Interviewer: The target is ribonuclease H from Oceaniferula marina: MKQISIYTDGSSRGNPGPGGFGTLLVYNGHCKELSGGFAKTTNNRMEILAALKGIEALSEPCKITLYSDSKYLIDAMDKGWIHGWRKKGWSRGPNKPLKNADLWQRMSKAVQKHQISWQWVKGHAGHRENERCDALATAAADRKGNPPDPGFEA

The starting design is a 67-residue minibinder: SIREKLEALLSEIESNSEGFDDEDLYDLEEYVEELIEHSDYYSDSELEEEYEEIQAAFEELLRRRRR

Predicted structure:
Amino acid sequence: MKQISIYTDGSSRGNPGPGGFGTLLVYNGHCKELSGGFAKTTNNRMEILAALKGIEALSEPCKITLYSDSKYLIDAMDKGWIHGWRKKGWSRGPNKPLKNADLWQRMSKAVQKHQISWQWVKGHAGHRENERCDALATAAADRKGNPPDPGFEA
Amino acid sequence: SIREKLEALLSEIESNSEGFDDEDLYDLEEYVEELIEHSDYYSDSELEEEYEEIQAAFEELLRRRRR
Repeated sequence: MKQISIYTDGSSRGNPGPGGFGTLLVYNGHCKELSGGFAKTTNNRMEILAALKGIEALSEPCKITLYSDSKYLIDAMDKGWIHGWRKKGWSRGPNKPLKNADLWQRMSKAVQKHQISWQWVKGHAGHRENERCDALATAAADRKGNPPDPGFEA
Repeated sequence: SIREKLEALLSEIESNSEGFDDEDLYDLEEYVEELIEHSDYYSDSELEEEYEEIQAAFEELLRRRRR
């Protein structure tokens, strides 16, 4: 099983507002960069999407160490909030819709074949890979003509 | 109690985010809301560590903010 490091960051201009994600996959000294921007989204959606894009880019089961400065993402996956949401049909309970349910459903499927270690990193603490992901996310958010985020709702 | 402290801190953050376009402050608010919602997933000592980090982050964001 290949051992992959995935570095992620999300960014937005306002909340909601223009946003983007940056993702770095590292394997045996090789690096692949992914990014994308959206005309209107949230930072939390971009944080989730950054992780999704990295995980979904892998065609075979891997041993993944995923780094994010989003405690929202890390706690959802590492503390297991996502398991509670799945059991409740991707809601937080009666008449309590789950924000970002579309992305969380995708995440639940994407992680099934992998072994993932979720590692929180403090933002702006000098981690080169996360700084690169921030630059990618920010540049993507600032692109003109970004498409809508199809799952975003207020 | 730590949960009461978190709820009070959330109220402070909400009061300071109203009418301002500060993405970091909105993200902090959203995380604290989720932390409170899922507080049963944490020990009291874990919540105390989170509280201190959130409080420090909030104070820094307030110091950097310009109207």

How does it sit?

Designer: Mostly along its second helix. Binder E23, Y26, D27 and E30 meet a polar patch around target N15 and N44, while binder Y31, E34, H38, Y41 and Y42 gather around target Y72 and W81. Glutamates on the third helix pair with target K71 and K79. All structures and binding effects here are computed, not measured.

Interviewer: Take Y31S with Y41T, both on the second helix. Y31 rests on target K71 and Y72 and hydrogen-bonds to D75; Y41 lies against target K79, G80 and W81. Is binding tighter or looser?

Designer: Far looser than the start, our reference, in the prediction. The variant finds no reliable placement. Small polar side chains probably cannot replace the rings' packing, though neither change can be blamed alone.

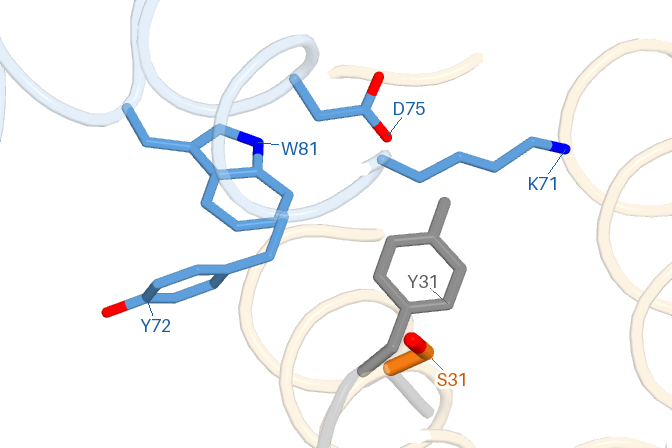
Y31S overlaid on the earlier pose near target K71, Y72, D75 and W81, with the old side chain gray, the new orange and target residues blue. Here and below, any dashes link polar atoms that lie close in one sampled model; a bond that most other predictions lack is treated as absent in the text.

Interviewer: Binder E23 hydrogen-bonds to target S12 and the G14 backbone. Would E23Q be worth keeping?

Designer: No, predicted binding declines, and the pose becomes uncertain. The charge may help hold this particular arrangement.

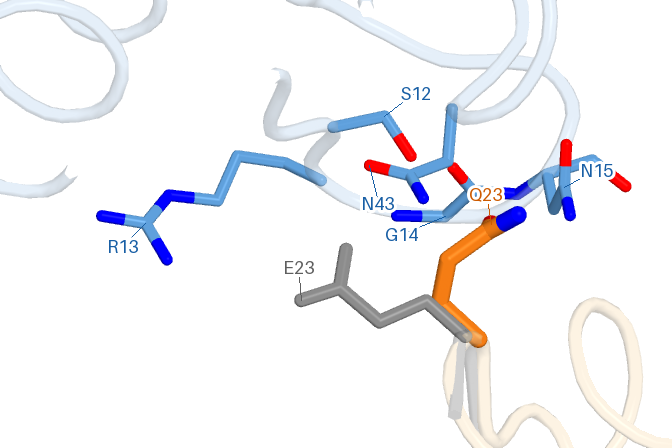
E23Q overlaid on the earlier pose near target S12, G14 and N15.

Interviewer: Binder H38 leans on target W81 and W85. Is H38Y expected to raise affinity?

Designer: No, a large decrease is expected, with no dependable pose. The larger ring may be hard to accommodate as this design sits.

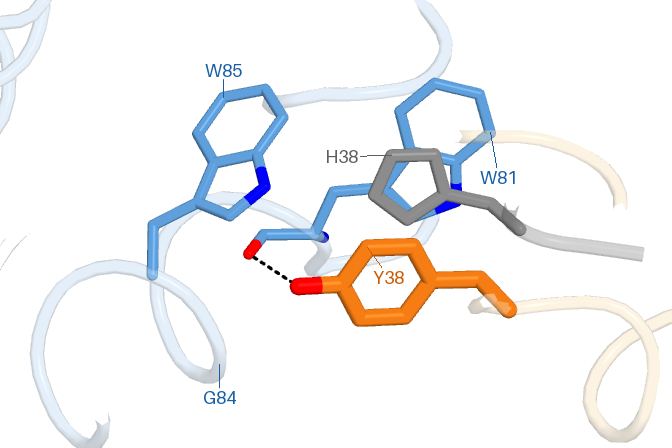
H38Y beside target W81, G84 and W85.

Interviewer: What is your verdict on L35Q? That second-helix leucine only grazes target W81.

Designer: Very unfavourable: modelled binding drops and the placement is unclear. So slight a contact doesn't explain that; perhaps leucine supports the binder's own fold.

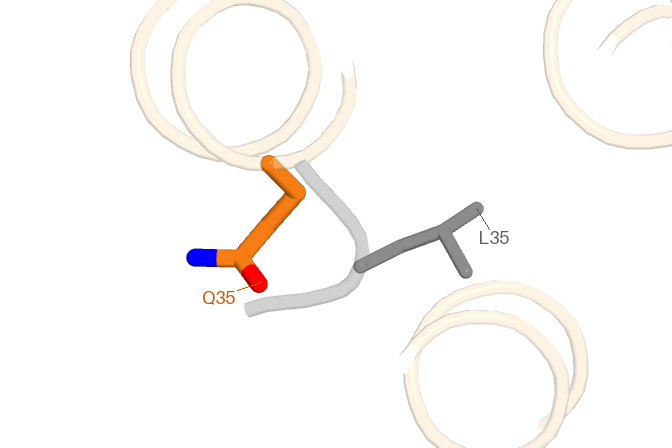
L35Q overlaid on the earlier pose, with no target residue close enough to draw.

Interviewer: Y42, in a binder loop, hydrogen-bonds to target D75 and touches K79 and W81. Does Y42F tighten or loosen binding?

Designer: It is predicted to loosen it greatly, leaving no settled pose. Only the hydroxyl is removed, so its hydrogen bonding probably matters.

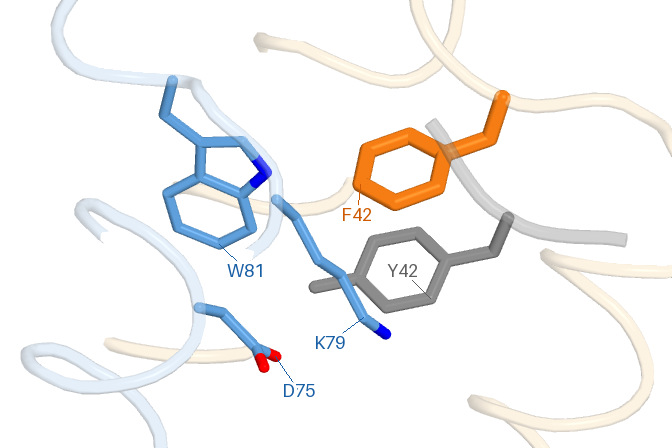
Y42F beside target D75, K79 and W81.

Interviewer: Y31F removes the hydroxyl that binder Y31 offers target D75. Is it worth adopting?

Designer: Yes, predicted binding improves, and this becomes the reference. F31 keeps target K71 and Y72 and adds W81. The pose shifts: binder E23 gains a backbone hydrogen bond with target N15 and a salt bridge to K99, while binder D27 leaves target N43. A nonpolar ring seems to suit these aromatic neighbours better.

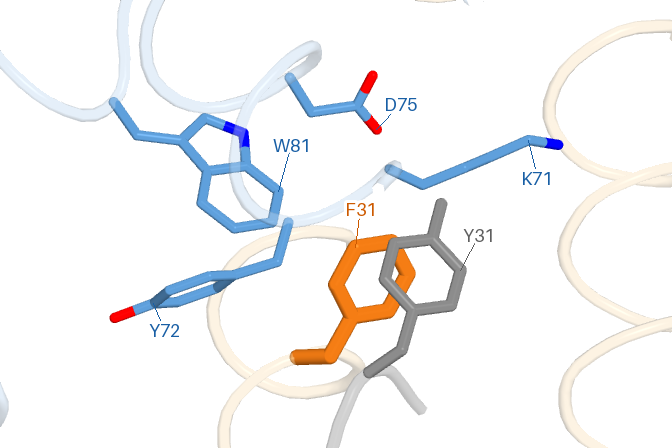
Y31F beside target K71, Y72, D75 and W81.

Interviewer: F31H alters that ring, and comes with E53K, replacing a third-helix salt bridge partner of target K71. Should affinity increase?

Designer: No, a steep decrease is expected. H31 retains only target W81, K53 just brushes target W120, and binder E30 and E34 lose salt bridges to target R92. Both a smaller, polar ring and a positive charge near target K71 could contribute.

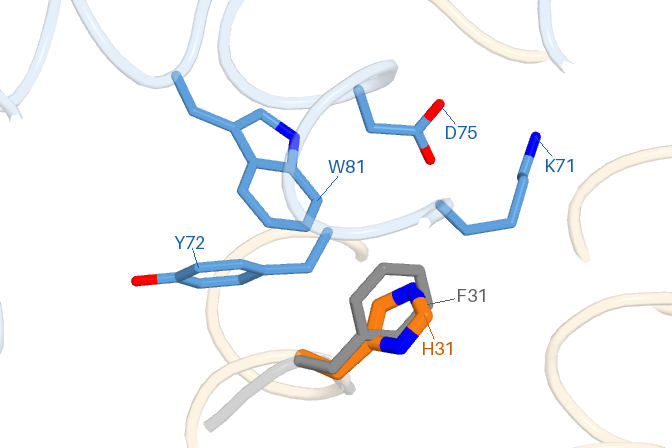
F31H beside target K71, Y72, D75 and W81.

Interviewer: Binder Y42 now hydrogen-bonds to target D75 and W81 and lies against K79. How do you judge Y42E?

Designer: Strongly unfavourable for computed binding, with no convincing pose. Glutamate gives up the ring and probably repels target D75.

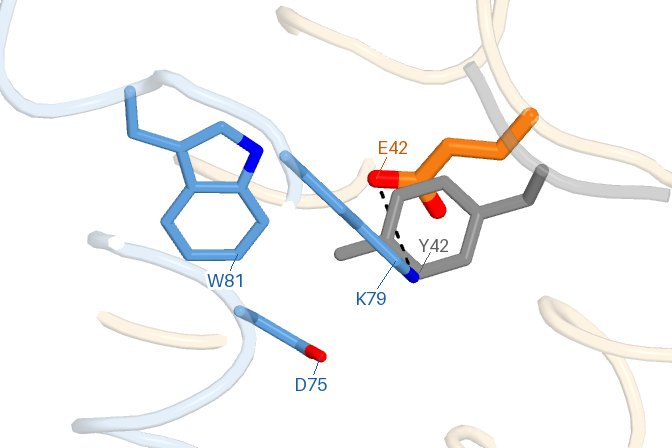
Y42E beside target D75, K79 and W81.

Interviewer: D22E changes a loop residue that skims target N15, and F31L replaces the ring against target K71, Y72 and W81. Together, tighter or looser?

Designer: Much looser, as modelled. E22 still skims target N15, but L31 holds only W81. That suggests position 31 needs a broad aromatic face as well as hydrophobicity, although F31L isn't isolated.

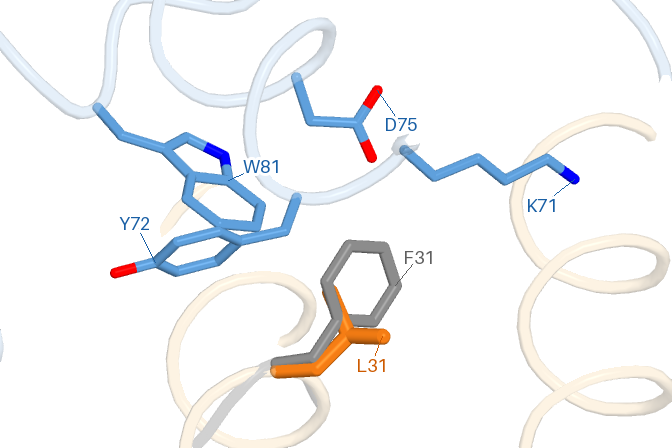
F31L beside target K71, Y72, D75 and W81.

Interviewer: Binder Y41 has a backbone hydrogen bond to target K79, and binder Y42 bonds to target D75 and W81. Would you keep Y41F with Y42F?

Designer: No, predicted binding falls sharply, and no trustworthy pose emerges. Losing the Y42 hydroxyl may be enough to explain it, so this says little about position 41.

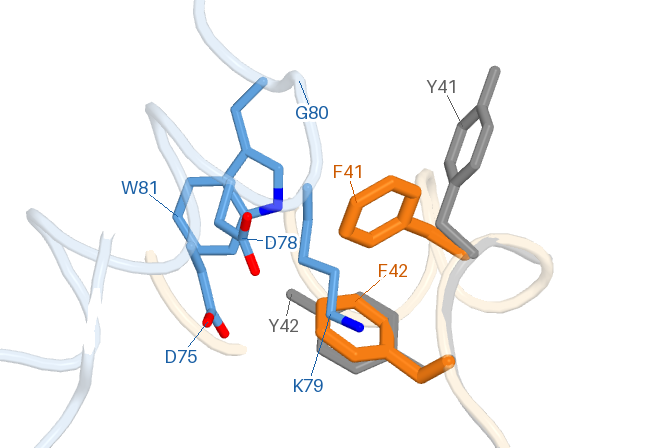
Y42F and Y41F overlaid on the earlier pose near target D75, K79, G80 and W81.

Interviewer: Binder E34 contacts target W81 and W85 and pairs with R92. On the third helix, E50 pairs with target K71 but sits near D75. Should E34M with E50Y raise affinity?

Designer: Yes, an increase is expected, and both join the reference. In a shifted pose, M34 rests on target W81 and R92, while Y50 lies along target K71 and hydrogen-bonds to D75. Methionine plausibly suits the tryptophan surface, and tyrosine replaces a likely repulsion with a hydrogen bond. Their shares of the gain can't be separated.

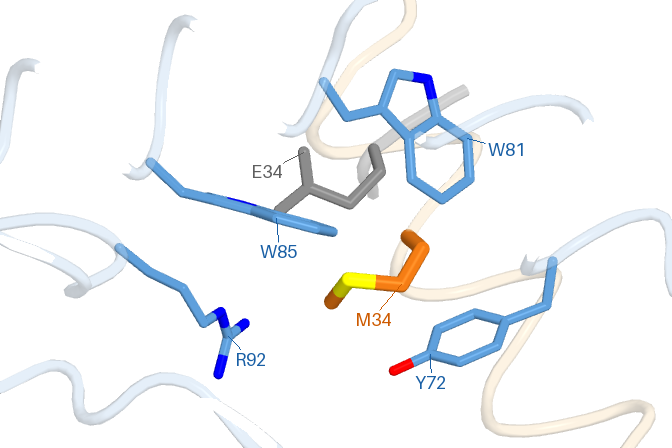
E34M beside target Y72, W81, W85 and R92.

Interviewer: What verdict does Y50F get, removing the hydroxyl that meets target D75?

Designer: Unfavourable: predicted binding goes far down, with no secure placement. That hydrogen bond appears important, since the ring alone doesn't suffice.

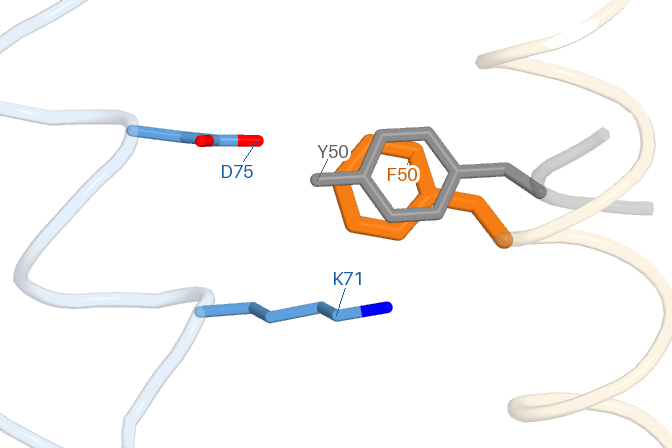
Y50F beside target K71 and D75.

Interviewer: On the second helix, Y26 touches target N15 and hydrogen-bonds to K99. Does the Y26D variant bind more tightly or more loosely?

Designer: More tightly, by prediction, making it the reference. D26 hardly reaches target K99, but the pose shifts. Binder E23 regains a backbone bond with target N15 and settles against P16 and T42, while binder E30 loses its bonds to target N44 and K99. The benefit may come from that repositioning.

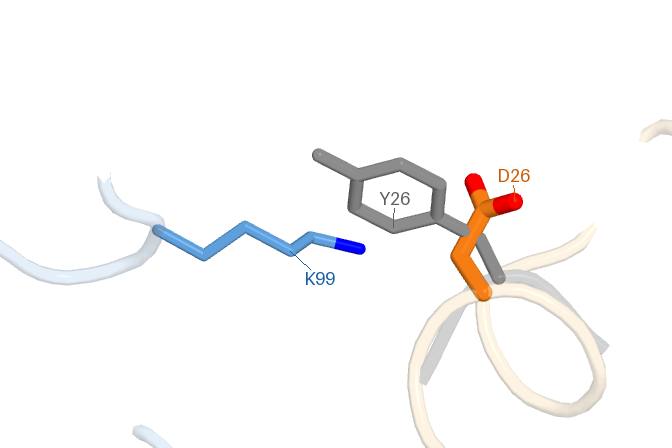
Y26D near target K99, with the old binder overlaid on the new pose.

Interviewer: Binder E33 forms salt bridges with target R92 and K96, while binder E53 now only grazes target K71. Is E33I with E53G worth keeping?

Designer: No, modelled binding declines greatly. I33 scarcely meets target R92, and G53 has no lasting contact. Binder D27 and E37 also lose salt bridges to target K99 and K88, respectively. Lost charge pairing is a likely cause, and glycine may weaken the third helix too.

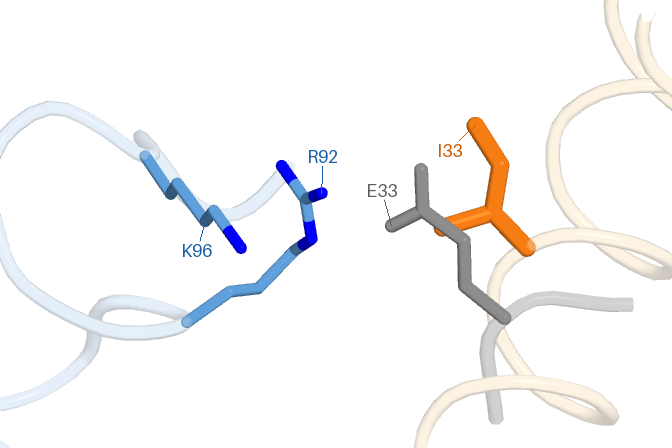
E33I beside target R92 and K96.

Interviewer: Binder E23 now sits against target N15, P16 and T42 and pairs with K99. Is E23Q expected to increase affinity here?

Designer: No, little change is expected, so the reference stays. Q23 keeps the backbone bond to target N15, although both it and binder D27 go without salt bridges to target K99. A backbone bond needs no charge, which may explain why this pose tolerates a change the start does not.

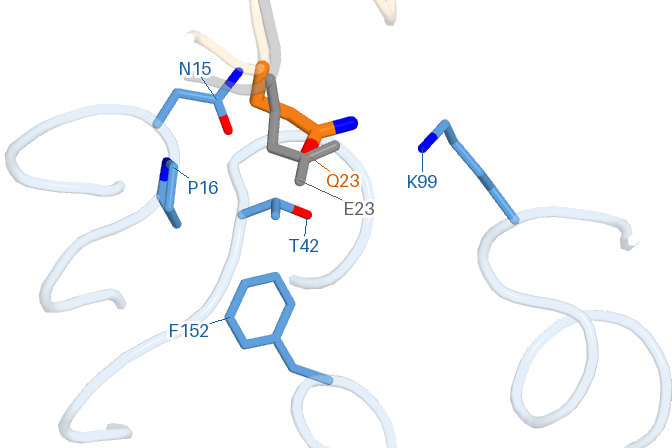
E23Q beside target N15, P16, T42 and K99.

Interviewer: And your verdict on E23Q with E60R, at a third-helix position without stable target contact?

Designer: Neutral; computed binding is flat, and neither is kept. Q23 holds target N15, P16 and T42, while R60 stays unengaged, so its charge probably matters little.

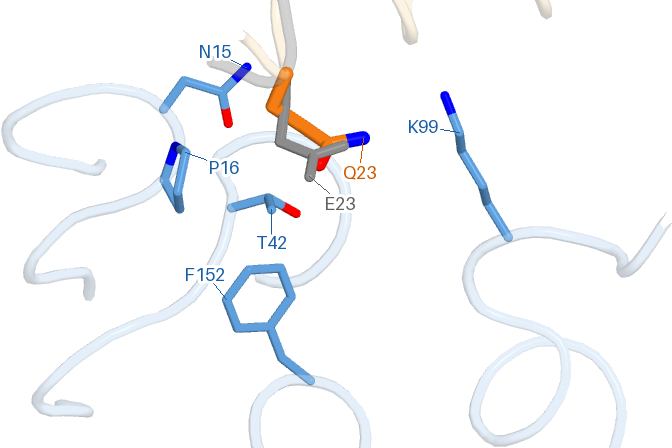
E23Q near target N15, P16, T42 and F152.

Interviewer: R66, near the binder's end, also lacks a steady target partner. Is R66A tighter or looser?

Designer: Neither; it is predicted to bind about as well, and isn't carried forward. Alanine finds no partner either, consistent with a position outside the interface.

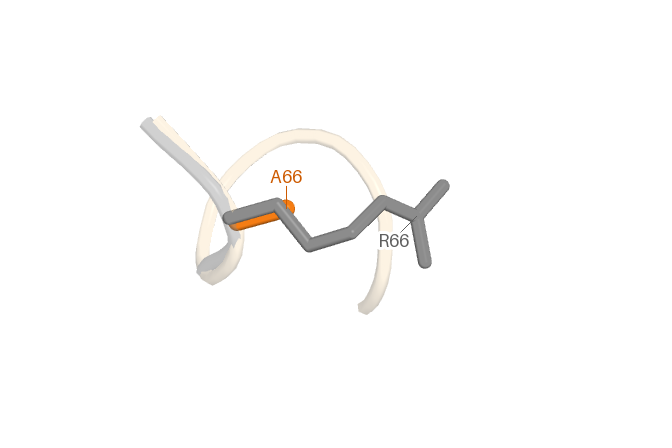
R66A, with no target residue close enough to draw.

Interviewer: Would you adopt E23Q, at the target N15 contact, together with H38Y? Binder H38 now rests on target W81 alone.

Designer: There is no particular reason to; predicted binding barely changes. Q23 keeps its backbone bond, and Y38 touches target G80 and W81. Tyrosine is costly here in the starting design, so the altered pose or stronger surrounding contacts may be accommodating it.

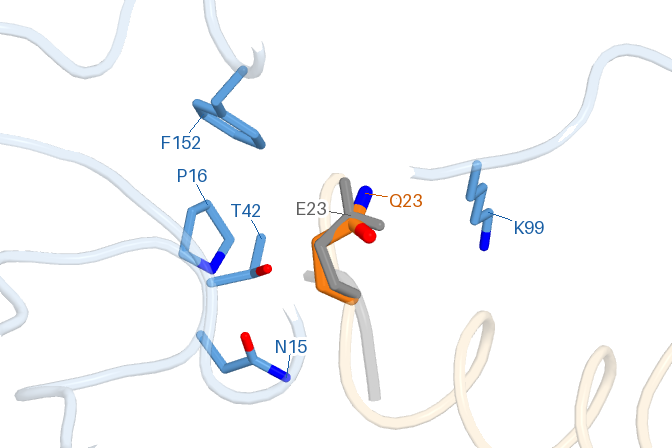
E23Q among target N15, P16, T42 and K99.

Interviewer: Binder Y42 still hydrogen-bonds to target D75 and W81. Should Y42E raise affinity in this reference?

Designer: No, a large decrease is again expected, with the pose unresolved. Improvements elsewhere apparently cannot make up for trading this tyrosine for an acid beside target D75.

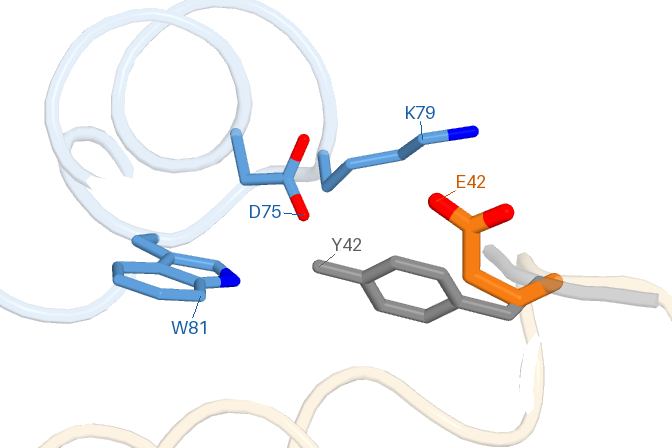
Y42E overlaid on the earlier pose near target D75, K79 and W81.

Interviewer: Which design comes out best overall?

Designer: The one carrying Y26D, Y31F, E34M and E50Y. It has a confidently modelled interface and is predicted to bind far better than the start: SIREKLEALLSEIESNSEGFDDEDLDDLEEFVEMLIEHSDYYSDSELEEYYEEIQAAFEELLRRRRR

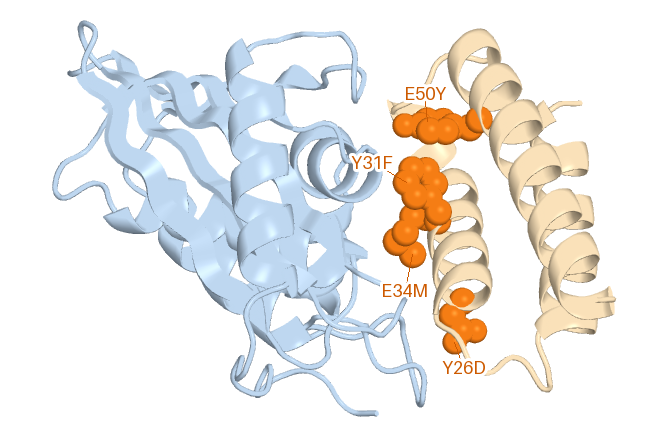
The final complex, with the target pale blue, the binder pale orange and side chains that differ from the start as orange spheres.

Interviewer: What does this target want from a binder?

Designer: The predictions favour a nonpolar centre around target Y72 and W81, with phenylalanine at binder position 31 and methionine at 34, though the methionine's benefit is never isolated. They favour tyrosines at binder 42 and 50, whose hydroxyls reach target D75. Around the edge, binder acids at 27, 33, 37 and 46 meet the target's lysines and R92. Aspartate is preferred to tyrosine at binder 26, and position 23 holds target N15 through its backbone, accepting glutamate or glutamine in the final pose.

They argue against removing either of those hydroxyls, placing an acid beside target D75, or making binder L35 polar. Paired changes also caution against shrinking the ring at binder 31 or removing the charge at 33. Changes at binder 60 and 66 offer little, and tolerance at 23 and 38 depends on the surrounding design.